# Reading the interface of a minibinder against a Lysinibacillus DUF1963 protein

Target, a DUF1963 domain-containing protein from Lysinibacillus: MKHSLKQAIVLKALEESVTYTDSKLGGRPYCKLGDSFPVHSSGIPYMFLAQLNFSQLPSLEDYPQQGLLQFFVLADEDYGVYEDGYYCRYYADFEPSHDIEPFSDEEMEYELCEPIIFGGPYAFKATLREELVPYTDPRSVHYDLPMENPAYSKYFDQTDGSGTKIGGYAFMDKNSFDKNNGNAELLFQLDMEGNAQKTYAMIADSGTLQFFIERDSLIAKDFSKLYYYLYSM

Starting binder, 72 residues: MSELERQVRELEAKLKRLKREAKRLRKERKVGGERAPEIQEMEDQVNGNIMLTWHEYVKVKFMYEQEVARNQ

Predicted starting complex, target first:
């Protein structure tokens, strides 16, 4: 395999206004008329994380070119990680937002966990980036370099797969590689977001949420079966 | 104990302290009254330190795990 470049859409959360159908972190998800806020069969509510409007994003090969993709996690103490507690909703088409009433605060309420997103909603600034295979990926020629090697330091500082993004290489993706034999693509990664003055998102006080999808499912736009991961301390 | 192992232990201890402090500040802010904005600023500084420490910890932890693997 080429140990080479993968394209990623890097997403940076910003304090800028967003619309109901924009790509965003937090706030209220778009809802098509007749759809309801997702509820887990246990009665534990879902927490909305993010919405991606692919018509606003740079193009990635095999990823959607339009439509709204929404990510939810179970609002319990572990954000559903141990019971595969996520929900992903995709609207291939959507109505103009001014004709649809958003979900109320009461419909989105939860009590069993701390929020991941503080305040918001936040706009996503999207940029396309080529990423080298990270040093944490078994496919990297740098994977087993000793710490004393000067090339290790330079490569280590340039790529680790971190950040909020679509595509590219996942942060610490050895675990993903071991579970799915390297055949899944990074659909969405949520890292800690903010700036020196304010925190916008923090997962379990130190973590990274990751959603992976088999390439065939991605091409088919079938988001019903994802690999859901929390990399944390 | 190797230097990497020592660093891992130190970063883990630091993360635990920072997480506890962030939780304490969050509770204090909710009941802080006039001081809530000041407490929010302190909370954001602690959260920023968590973010930086976490990224350093993951890198050092990975290096340590690789060291252990090479010595087997």
């Amino acid at each position: 395999m080429k140990h080479s470049l993968k394209q990623a859409i890097v997403l940076k959360a910003l304090e800028e206004s967003v619309t109901y159908t924009d790509s965003k972190l937090g706030g209220r998800p778009y809802c098509k008329l007749g759809d309801s806020f997702p509820v887990h069969s246990s009665g534990i509510p879902y927490m909305f994380l993010a919405q991606l409007n692919f018509s606003q994003l740079p193009s990635l090969e095999d990823y959607p070119q339009q439509g709204l993709l929404q990510f939810f996690v179970l609002a319990d103490e572990d954000y559903g990680v141990y019971e595969d507690g996520y929900y992903c909703r995709y609207y291939a088409d959507f109505e103009p937002s001014h004709d649809i009433e958003p979900f109320s605060d009461e419909e989105m309420e939860y009590e069993l966990c701390e929020p991941i997103i503080f305040g918001g909603p936040y706009a996503f600034k999207a940029t396309l980036r080529e990423e080298l295979v990270p040093y944490t990926d078994p496919r990297s020629v740098h994977y087993d370099l000793p710490m004393e090697n000067p090339a290790y330091s330079k490569y280590f500082d340039q790529t680790d797969g971190s950040g909020t993004k679509i595509g590219g290489y996942a942060f610490m993706d050895k675990n993903s590689f071991d579970k799915n034999n390297g055949n899944a693509e990074l659909l969405f990664q949520l890292d800690m977001e903010g700036n020196a003055q304010k925190t916008y998102a923090m997962i379990a006080d130190s973590g990274t949420l990751q959603f992976f999808i088999e390439r065939d499912s991605l091409i088919a736009k079938d988001f019903s079966k994802l690999y859901y991961y929390l990399y944390s301390m | 104990m190797s230097e990497l192992e020592r660093q891992v232990r130190e970063l883990e201890a630091k993360l635990k302290r920072l997480k506890r402090e962030a939780k304490r500040l969050r509770k204090e802010r909710k009941v802080g009254g006039e001081r809530a904005p000041e407490i929010q600023e302190m909370e954001d500084q602690v959260n920023g330190n968590i973010m930086l420490t976490w990224h350093e910890y993951v890198k050092v932890k990975f290096m340590y795990e690789q060291e252990v693997a090479r010595n087997q």

The binder meets the target with two helices. Helix 2 runs from the target's Q197 and K198, across a hydrophobic patch that includes F171, M192, M202 and Y231, to loops around Y135 and Y143. Helix 1 reaches the target's M233 and its acidic E114 and D205.

All structures here are computed, so every effect on binding is a prediction rather than a measurement. Each trial mutates the reference, meaning the best design so far, and is judged against it. Mutations always refer to the binder.

## Trial 1: R26L

R26, in helix 1, forms a salt bridge with target E114. Is the R26L variant predicted to bind worse than the reference?

Prediction: Yes, far worse, and the mutation is dropped. The variant cannot be placed reliably on the target. Leucine is shorter and uncharged, so losing the pairing with E114 is a likely cause.

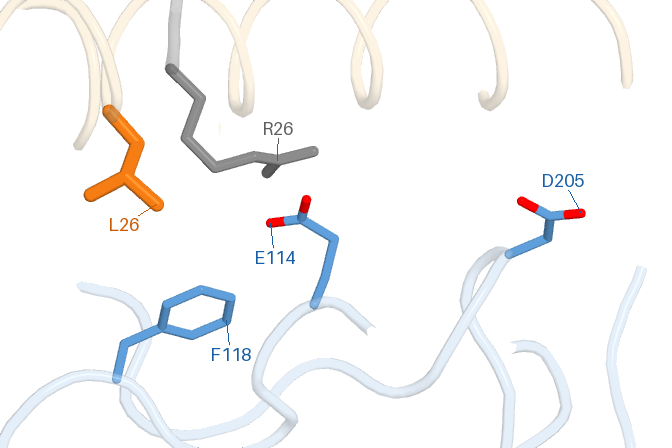
R26L near target E114 and D205, with the old side chain gray, the new one orange and target residues blue. The close-ups each come from a single predicted structure, whose polar contacts are dashed; only those that persist from model to model count as bonds in the text.

## Trial 2: Y57I/R70W

In helix 2, Y57 rests against target M233, while R70 hydrogen-bonds to the target's L145 backbone and touches P146. Is Y57I/R70W expected to hold onto the target as well as before?

Prediction: No, it holds on far less well, and the reference stays. No dependable binding mode emerges. Isoleucine may fall short of M233, or tryptophan may fit the loop poorly, but the effects cannot be separated.

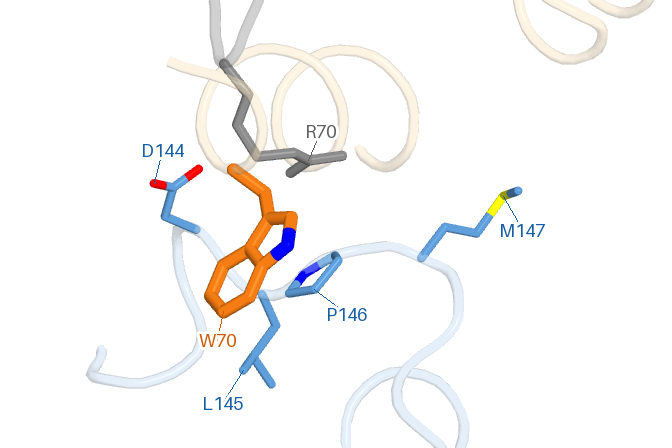
R70W, laid onto the earlier design's pose, beside target L145 and P146.

## Trial 3: N47Q/K59L

Also in helix 2, N47 contacts target M202 and K59 lies against target F156. Does N47Q/K59L undermine the reference's modelled binding?

Prediction: Yes, severely, and neither mutation is kept. The binder's placement becomes uncertain. A longer amide or the loss of lysine's reach and charge could be responsible.

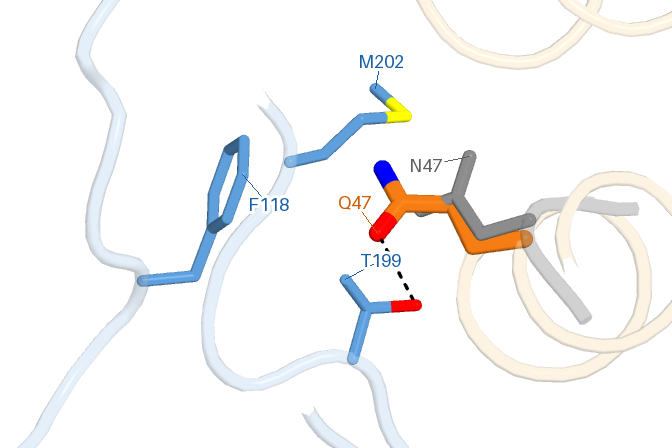
N47Q near target F118, T199 and M202.

## Trial 4: E12A

E12, in helix 1, touches M233 at the end of the target chain. Would ordering E12A be expected to give a better binder?

Prediction: No, a worse binder, so E12 stays. There is no trustworthy model of the complex. Trimming to alanine may cost the contact with M233, though the lost charge could also matter.

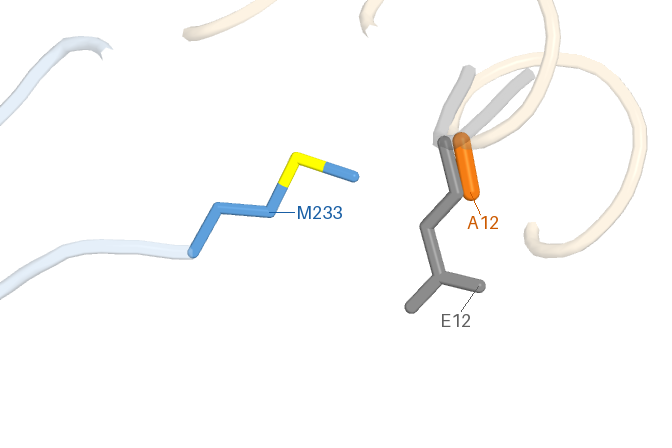
E12A beside target M233.

## Trial 5: D44L/N47Q

In helix 2, D44 sits against target Q197 and K198, and N47 against target M202. Should we expect D44L/N47Q to bind worse than the reference?

Prediction: Yes, worse, and the pair is set aside. Its position on the target is unresolved. Leucine may suit these polar neighbours less than aspartate does, but N47Q, shared with trial 3, is also a suspect.

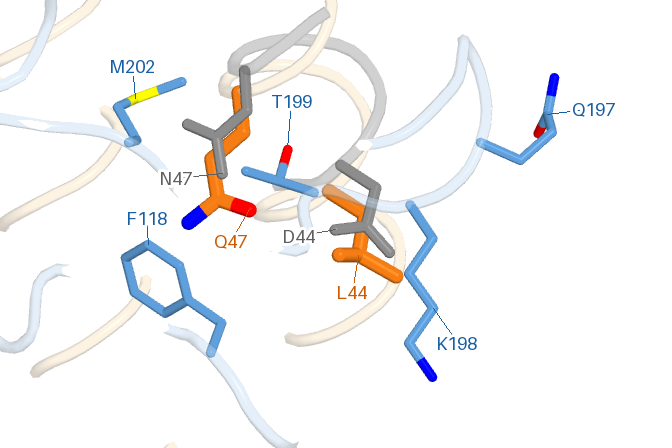
D44L/N47Q with target Q197, K198, T199 and M202.

## Trial 6: W54H/F62M

W54, in the middle of helix 2, nestles among target M192, S206, G207 and Y231 through M233. Two turns along, F62 meets target Y135, T136, Y143 and M172. What happens to predicted binding with W54H/F62M?

Prediction: It gets much weaker, and the reference stands. No convincing complex forms. Replacing both large aromatic groups probably removes too much hydrophobic packing, with each mutation's share unknown.

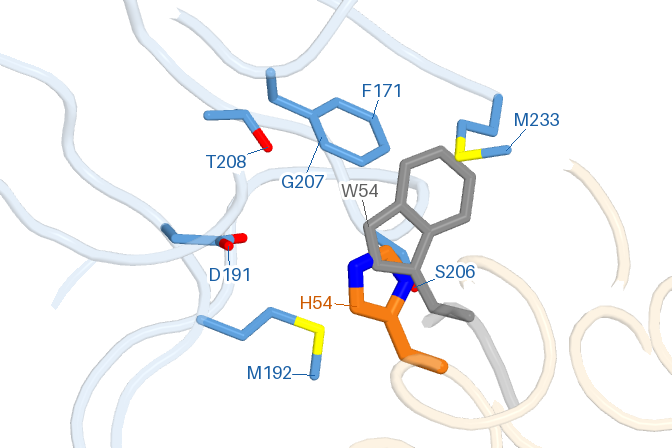
W54H among target F171, M192, S206 and G207.

## Trial 7: M63Q

M63, late in helix 2, leans on M147 in a target loop. Is the M63Q variant predicted to bind worse than the reference?

Prediction: No, it is far better, and it becomes the reference. Q63 itself has no lasting partner on the target. Elsewhere, binder K19, K23 and M51 gain contacts with target M202, E114 and N195 respectively, while binder F62 loses target Y135. Glutamine may tolerate exposure to water better and let the helices settle differently, but the local contacts do not explain the gain.

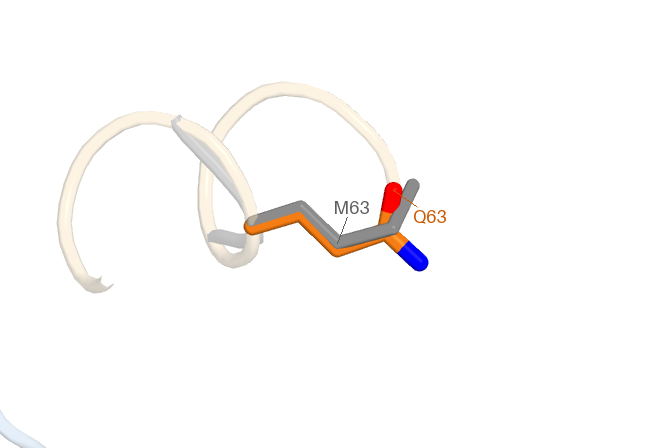
M63Q, with the earlier binder laid onto the variant's pose.

## Trial 8: W54N/Q66F

W54 now hydrogen-bonds to target D191 and also contacts M192, S206, G207 and Y231. Farther along helix 2, Q66 touches target Y135. Is W54N/Q66F expected to hold on as well as before?

Prediction: No, far less well, and both mutations are dropped. The model gives no reliable placement. Small, polar asparagine probably leaves the tryptophan's space unfilled, although Q66F may contribute.

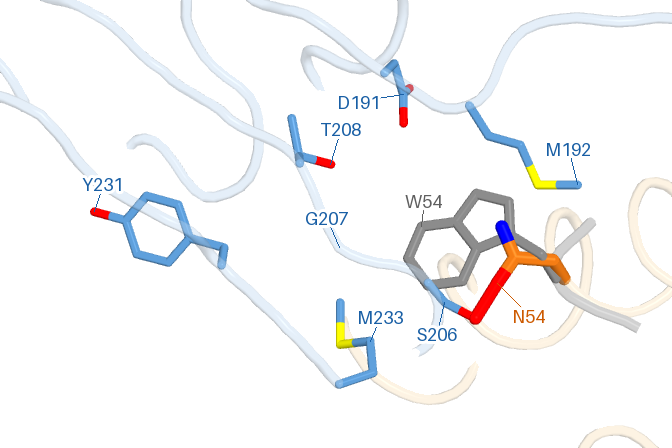
W54N among target D191, M192, S206 and Y231.

## Trial 9: K19R/W54F

K19, in helix 1, touches target M202 and hydrogen-bonds to the backbone of target A204. W54 sits in the hydrophobic patch, bonded to target D191. Does K19R/W54F undermine the modelled interaction?

Prediction: Yes, badly, and the reference is unchanged. How this variant would dock is unclear. Arginine's broader tip may fit poorly, and phenylalanine cannot donate the hydrogen bond, but neither can be blamed individually.

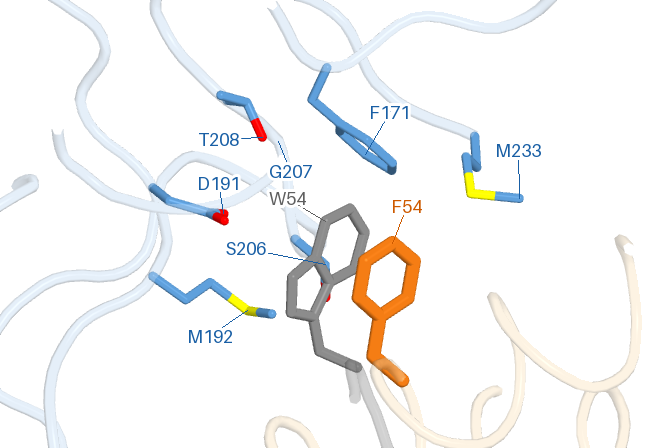
W54F near target F171, D191, M192 and S206.

## Trial 10: M51Y/H55I

In helix 2, M51 lies against target M192, G194, N195 and T199, while H55 has no consistent partner. Would ordering M51Y/H55I be expected to give a better binder?

Prediction: No, a far worse one, which is not kept. Y51 lines the target from M192 to N195 and hydrogen-bonds to the target's K12 and G194 backbone. Binder I50 gains target M192, and I55 remains unengaged. These contacts do not explain the loss, a reminder that added hydrogen bonds need not improve a design.

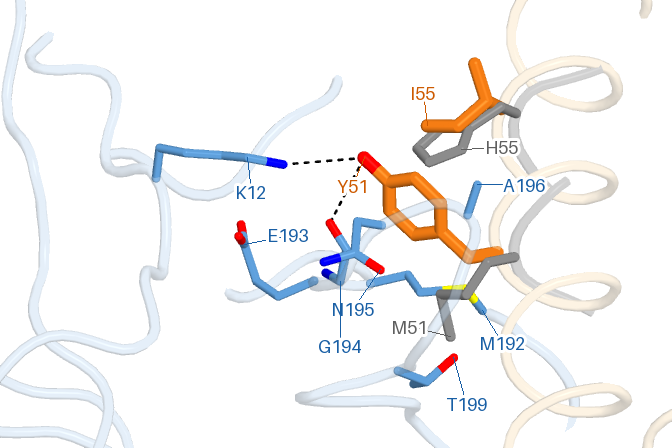
M51Y/H55I with target K12, M192, E193, G194 and N195.

## Trial 11: G48Y/W54F

G48, in helix 2, only grazes target N195, A196 and T199. W54 bonds to target D191 and rests on M192, S206, G207 and Y231. Should we expect G48Y/W54F to bind worse than the reference?

Prediction: No, it should bind better, and both mutations join M63Q in the reference. The binder shifts. Y48 lies against target N195 and A196, while F54 gives up target D191 and adds F171 and M233.

In helix 1, K19 trades target M202 for a hydrogen bond to target S206, K23 forms a salt bridge with target D205, and R26 gains contact with target E114. Binder E12 and K16 leave target M233. Tyrosine plausibly fills space that glycine leaves empty. W54F also appears in trial 9, so its accompanying mutation seems to matter, and this trial isolates neither change.

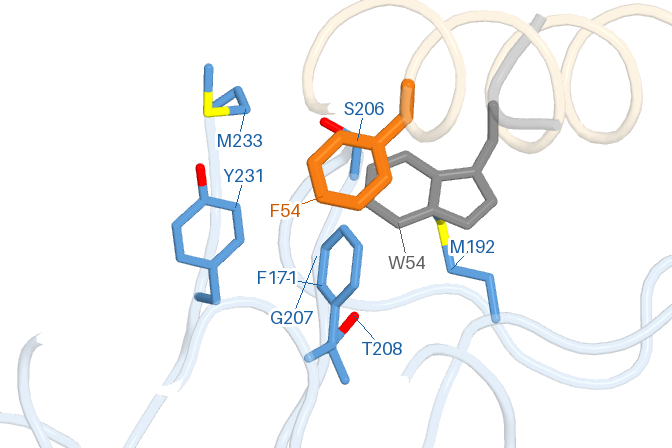
W54F among target F171, M192, Y231 and M233.

## Trial 12: D44G

D44 contacts target Q197 and K198 and now hydrogen-bonds to target T199. What happens to predicted binding with D44G?

Prediction: It gets weaker, so D44 stays. G44 merely brushes the target from N195 to T199. Binder E12, Q45 and H55 gain contacts with target M233, A196 and S162 respectively, but binder K23 loses its salt bridge and V58 loses target M172. The missing side-chain hydrogen bond and glycine's tendency to loosen helices are both plausible causes.

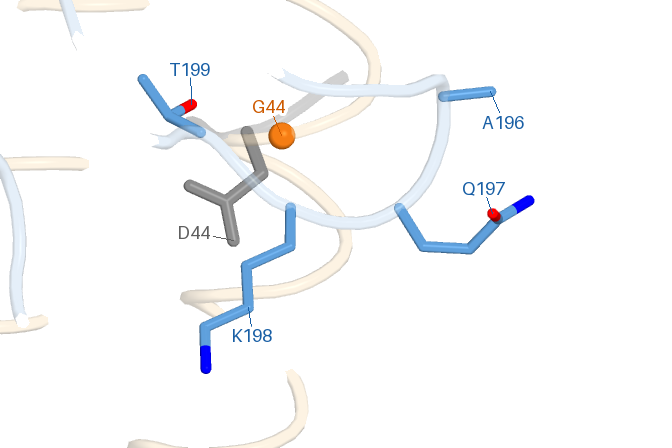
D44G beside target Q197, K198 and T199.

## Trial 13: K23H/F62T

K23, in helix 1, pairs with target D205, and F62, in helix 2, touches target Y135, T136 and Y143. Is K23H/F62T predicted to bind worse than the reference?

Prediction: No, it is about equivalent, and the reference is retained. H23 has no stable contact, while T62 meets target F156. The salt bridge and aromatic ring appear replaceable here, although opposing effects could be cancelling.

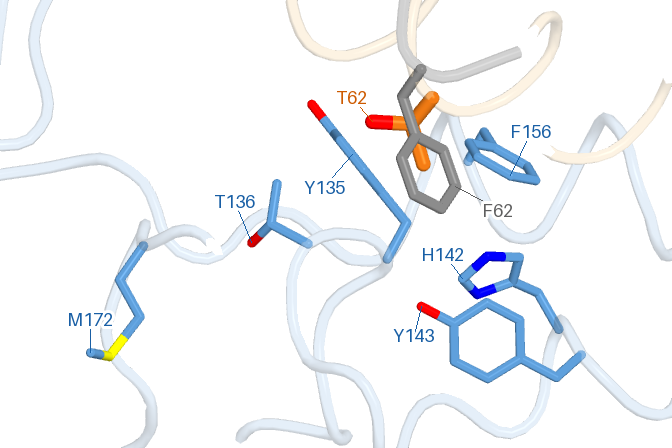
F62T with target Y135, T136, Y143 and F156.

## Trial 14: Y48E/H55K

Y48 rests on target N195 and A196. In this reference, H55 touches target F171 and hydrogen-bonds to target D191. Is Y48E/H55K expected to hold on as well as before?

Prediction: No, far less well, and the pair is dropped. No credible docking remains. Lysine might seem a natural partner for D191, but exchanging both rings for flexible, charged groups probably sacrifices packing. Either mutation could dominate.

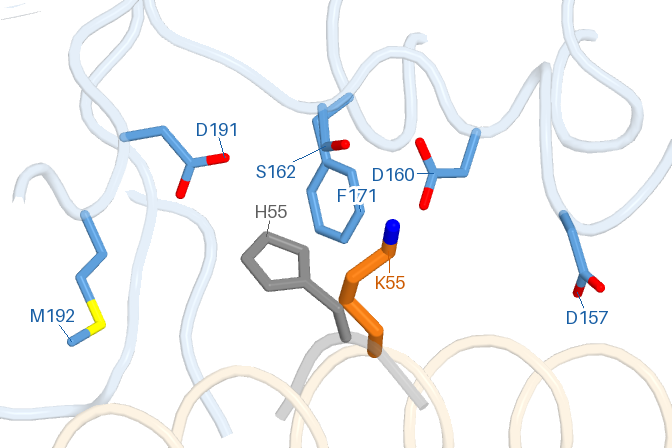
H55K near target D157, F171 and D191.

## Trial 15: F54I/V58I

F54 sits among target F171, M192, S206, G207, Y231 and M233. One turn along, V58 contacts target F171, M172, Y231 and M233. Does F54I/V58I undermine the reference's modelled binding?

Prediction: Yes, it does, and the reference stays. I54 keeps only target M192, S206 and M233, while I58 touches target Y135, F171 and M233. Binder F62 gains target Y152, but binder N47, M51 and H55 lose packing against target T199, M202 and F171 respectively. Neither isoleucine reaches target Y231, suggesting that shape matters here as well as hydrophobicity.

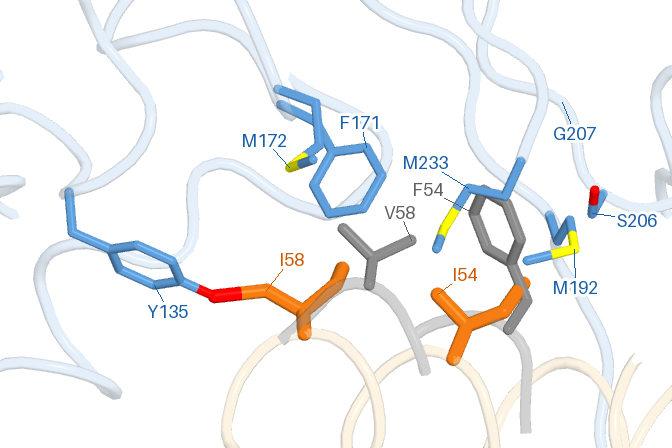
F54I/V58I with target Y135, F171, M192 and M233.

## Trial 16: Y48T

Y48 lies against the target's N195 and A196, where a strand turns into a loop. Would ordering Y48T be expected to give a better binder?

Prediction: No, a far worse binder, so Y48 stays. The variant has no well-defined place on the target. This single change shows that the tyrosine matters to the modelled reference. Threonine probably lacks the reach, and its branched side chain is less suited to a helix.

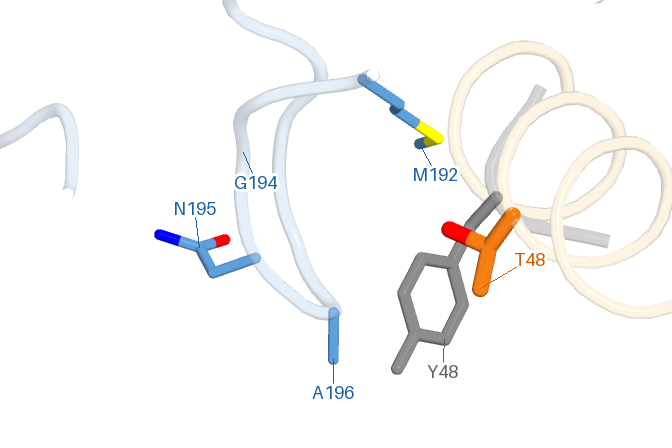
Y48T beside target G194, N195 and A196.

## Trial 17: D44H/Y48N

D44 touches target Q197 and K198 and bonds to T199, while Y48 covers target N195 and A196. Should we expect D44H/Y48N to bind worse than the reference?

Prediction: Yes, worse, and neither mutation is kept. H44 retains aspartate's partners and adds a hydrogen bond to the target's T199 backbone. N48 still meets target N195 and A196, and binder M51 gains target G194. The contacts alone do not explain the decline, though asparagine's smaller surface may contribute.

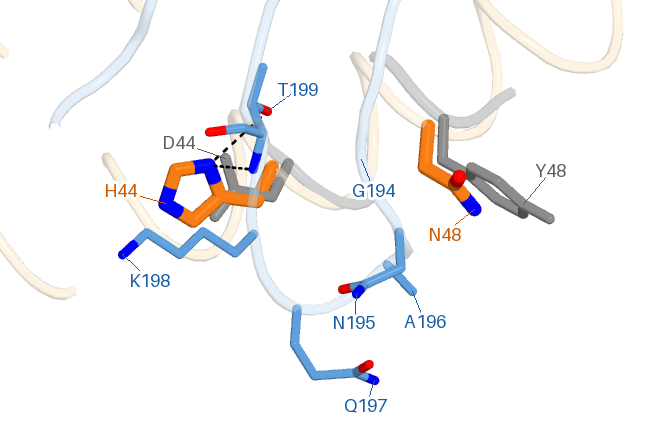
D44H/Y48N with target N195, A196, Q197, K198 and T199.

## The best design

The best design is G48Y/W54F/M63Q, reached in trial 11. It is predicted to bind far better than the start, and its interface is modelled with confidence.

Final sequence: MSELERQVRELEAKLKRLKREAKRLRKERKVGGERAPEIQEMEDQVNYNIMLTFHEYVKVKFQYEQEVARNQ

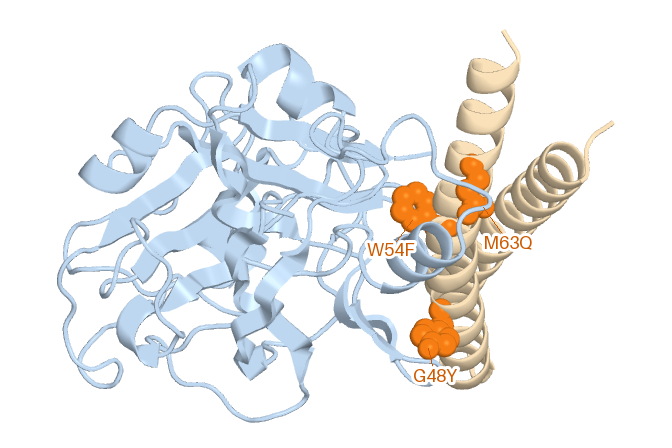
The final complex, with the target pale blue, the binder pale orange and side chains that differ from the start as orange spheres.

## What this target wants from a binder

The predictions favor a hydrophobic face on helix 2. Binder I50, M51, F54, Y57 and V58 together cover target F171, M172, M192, M202, Y231 and M233. Position 54 seems to need a large hydrophobic ring, either tryptophan or, alongside Y48, phenylalanine. At 48, tyrosine against target N195 and A196 is the best option tried.

Around this core, the predictions favor polar partners: binder D44 and N47 for target T199, and H55 for target D191. On helix 1, basic K19 and K23 face target D205, while R26 and K30 face target E114. Glutamine is favored over methionine at binder position 63 despite having no steady contact, and positions 23 and 62 tolerate at least one joint replacement.

The predictions argue against leucine at 26, glycine at 44, threonine at 48 and, in the starting design, alanine at 12. Side chains smaller than phenylalanine at 54 and replacements for H55 also look risky, although that evidence comes only from paired mutations.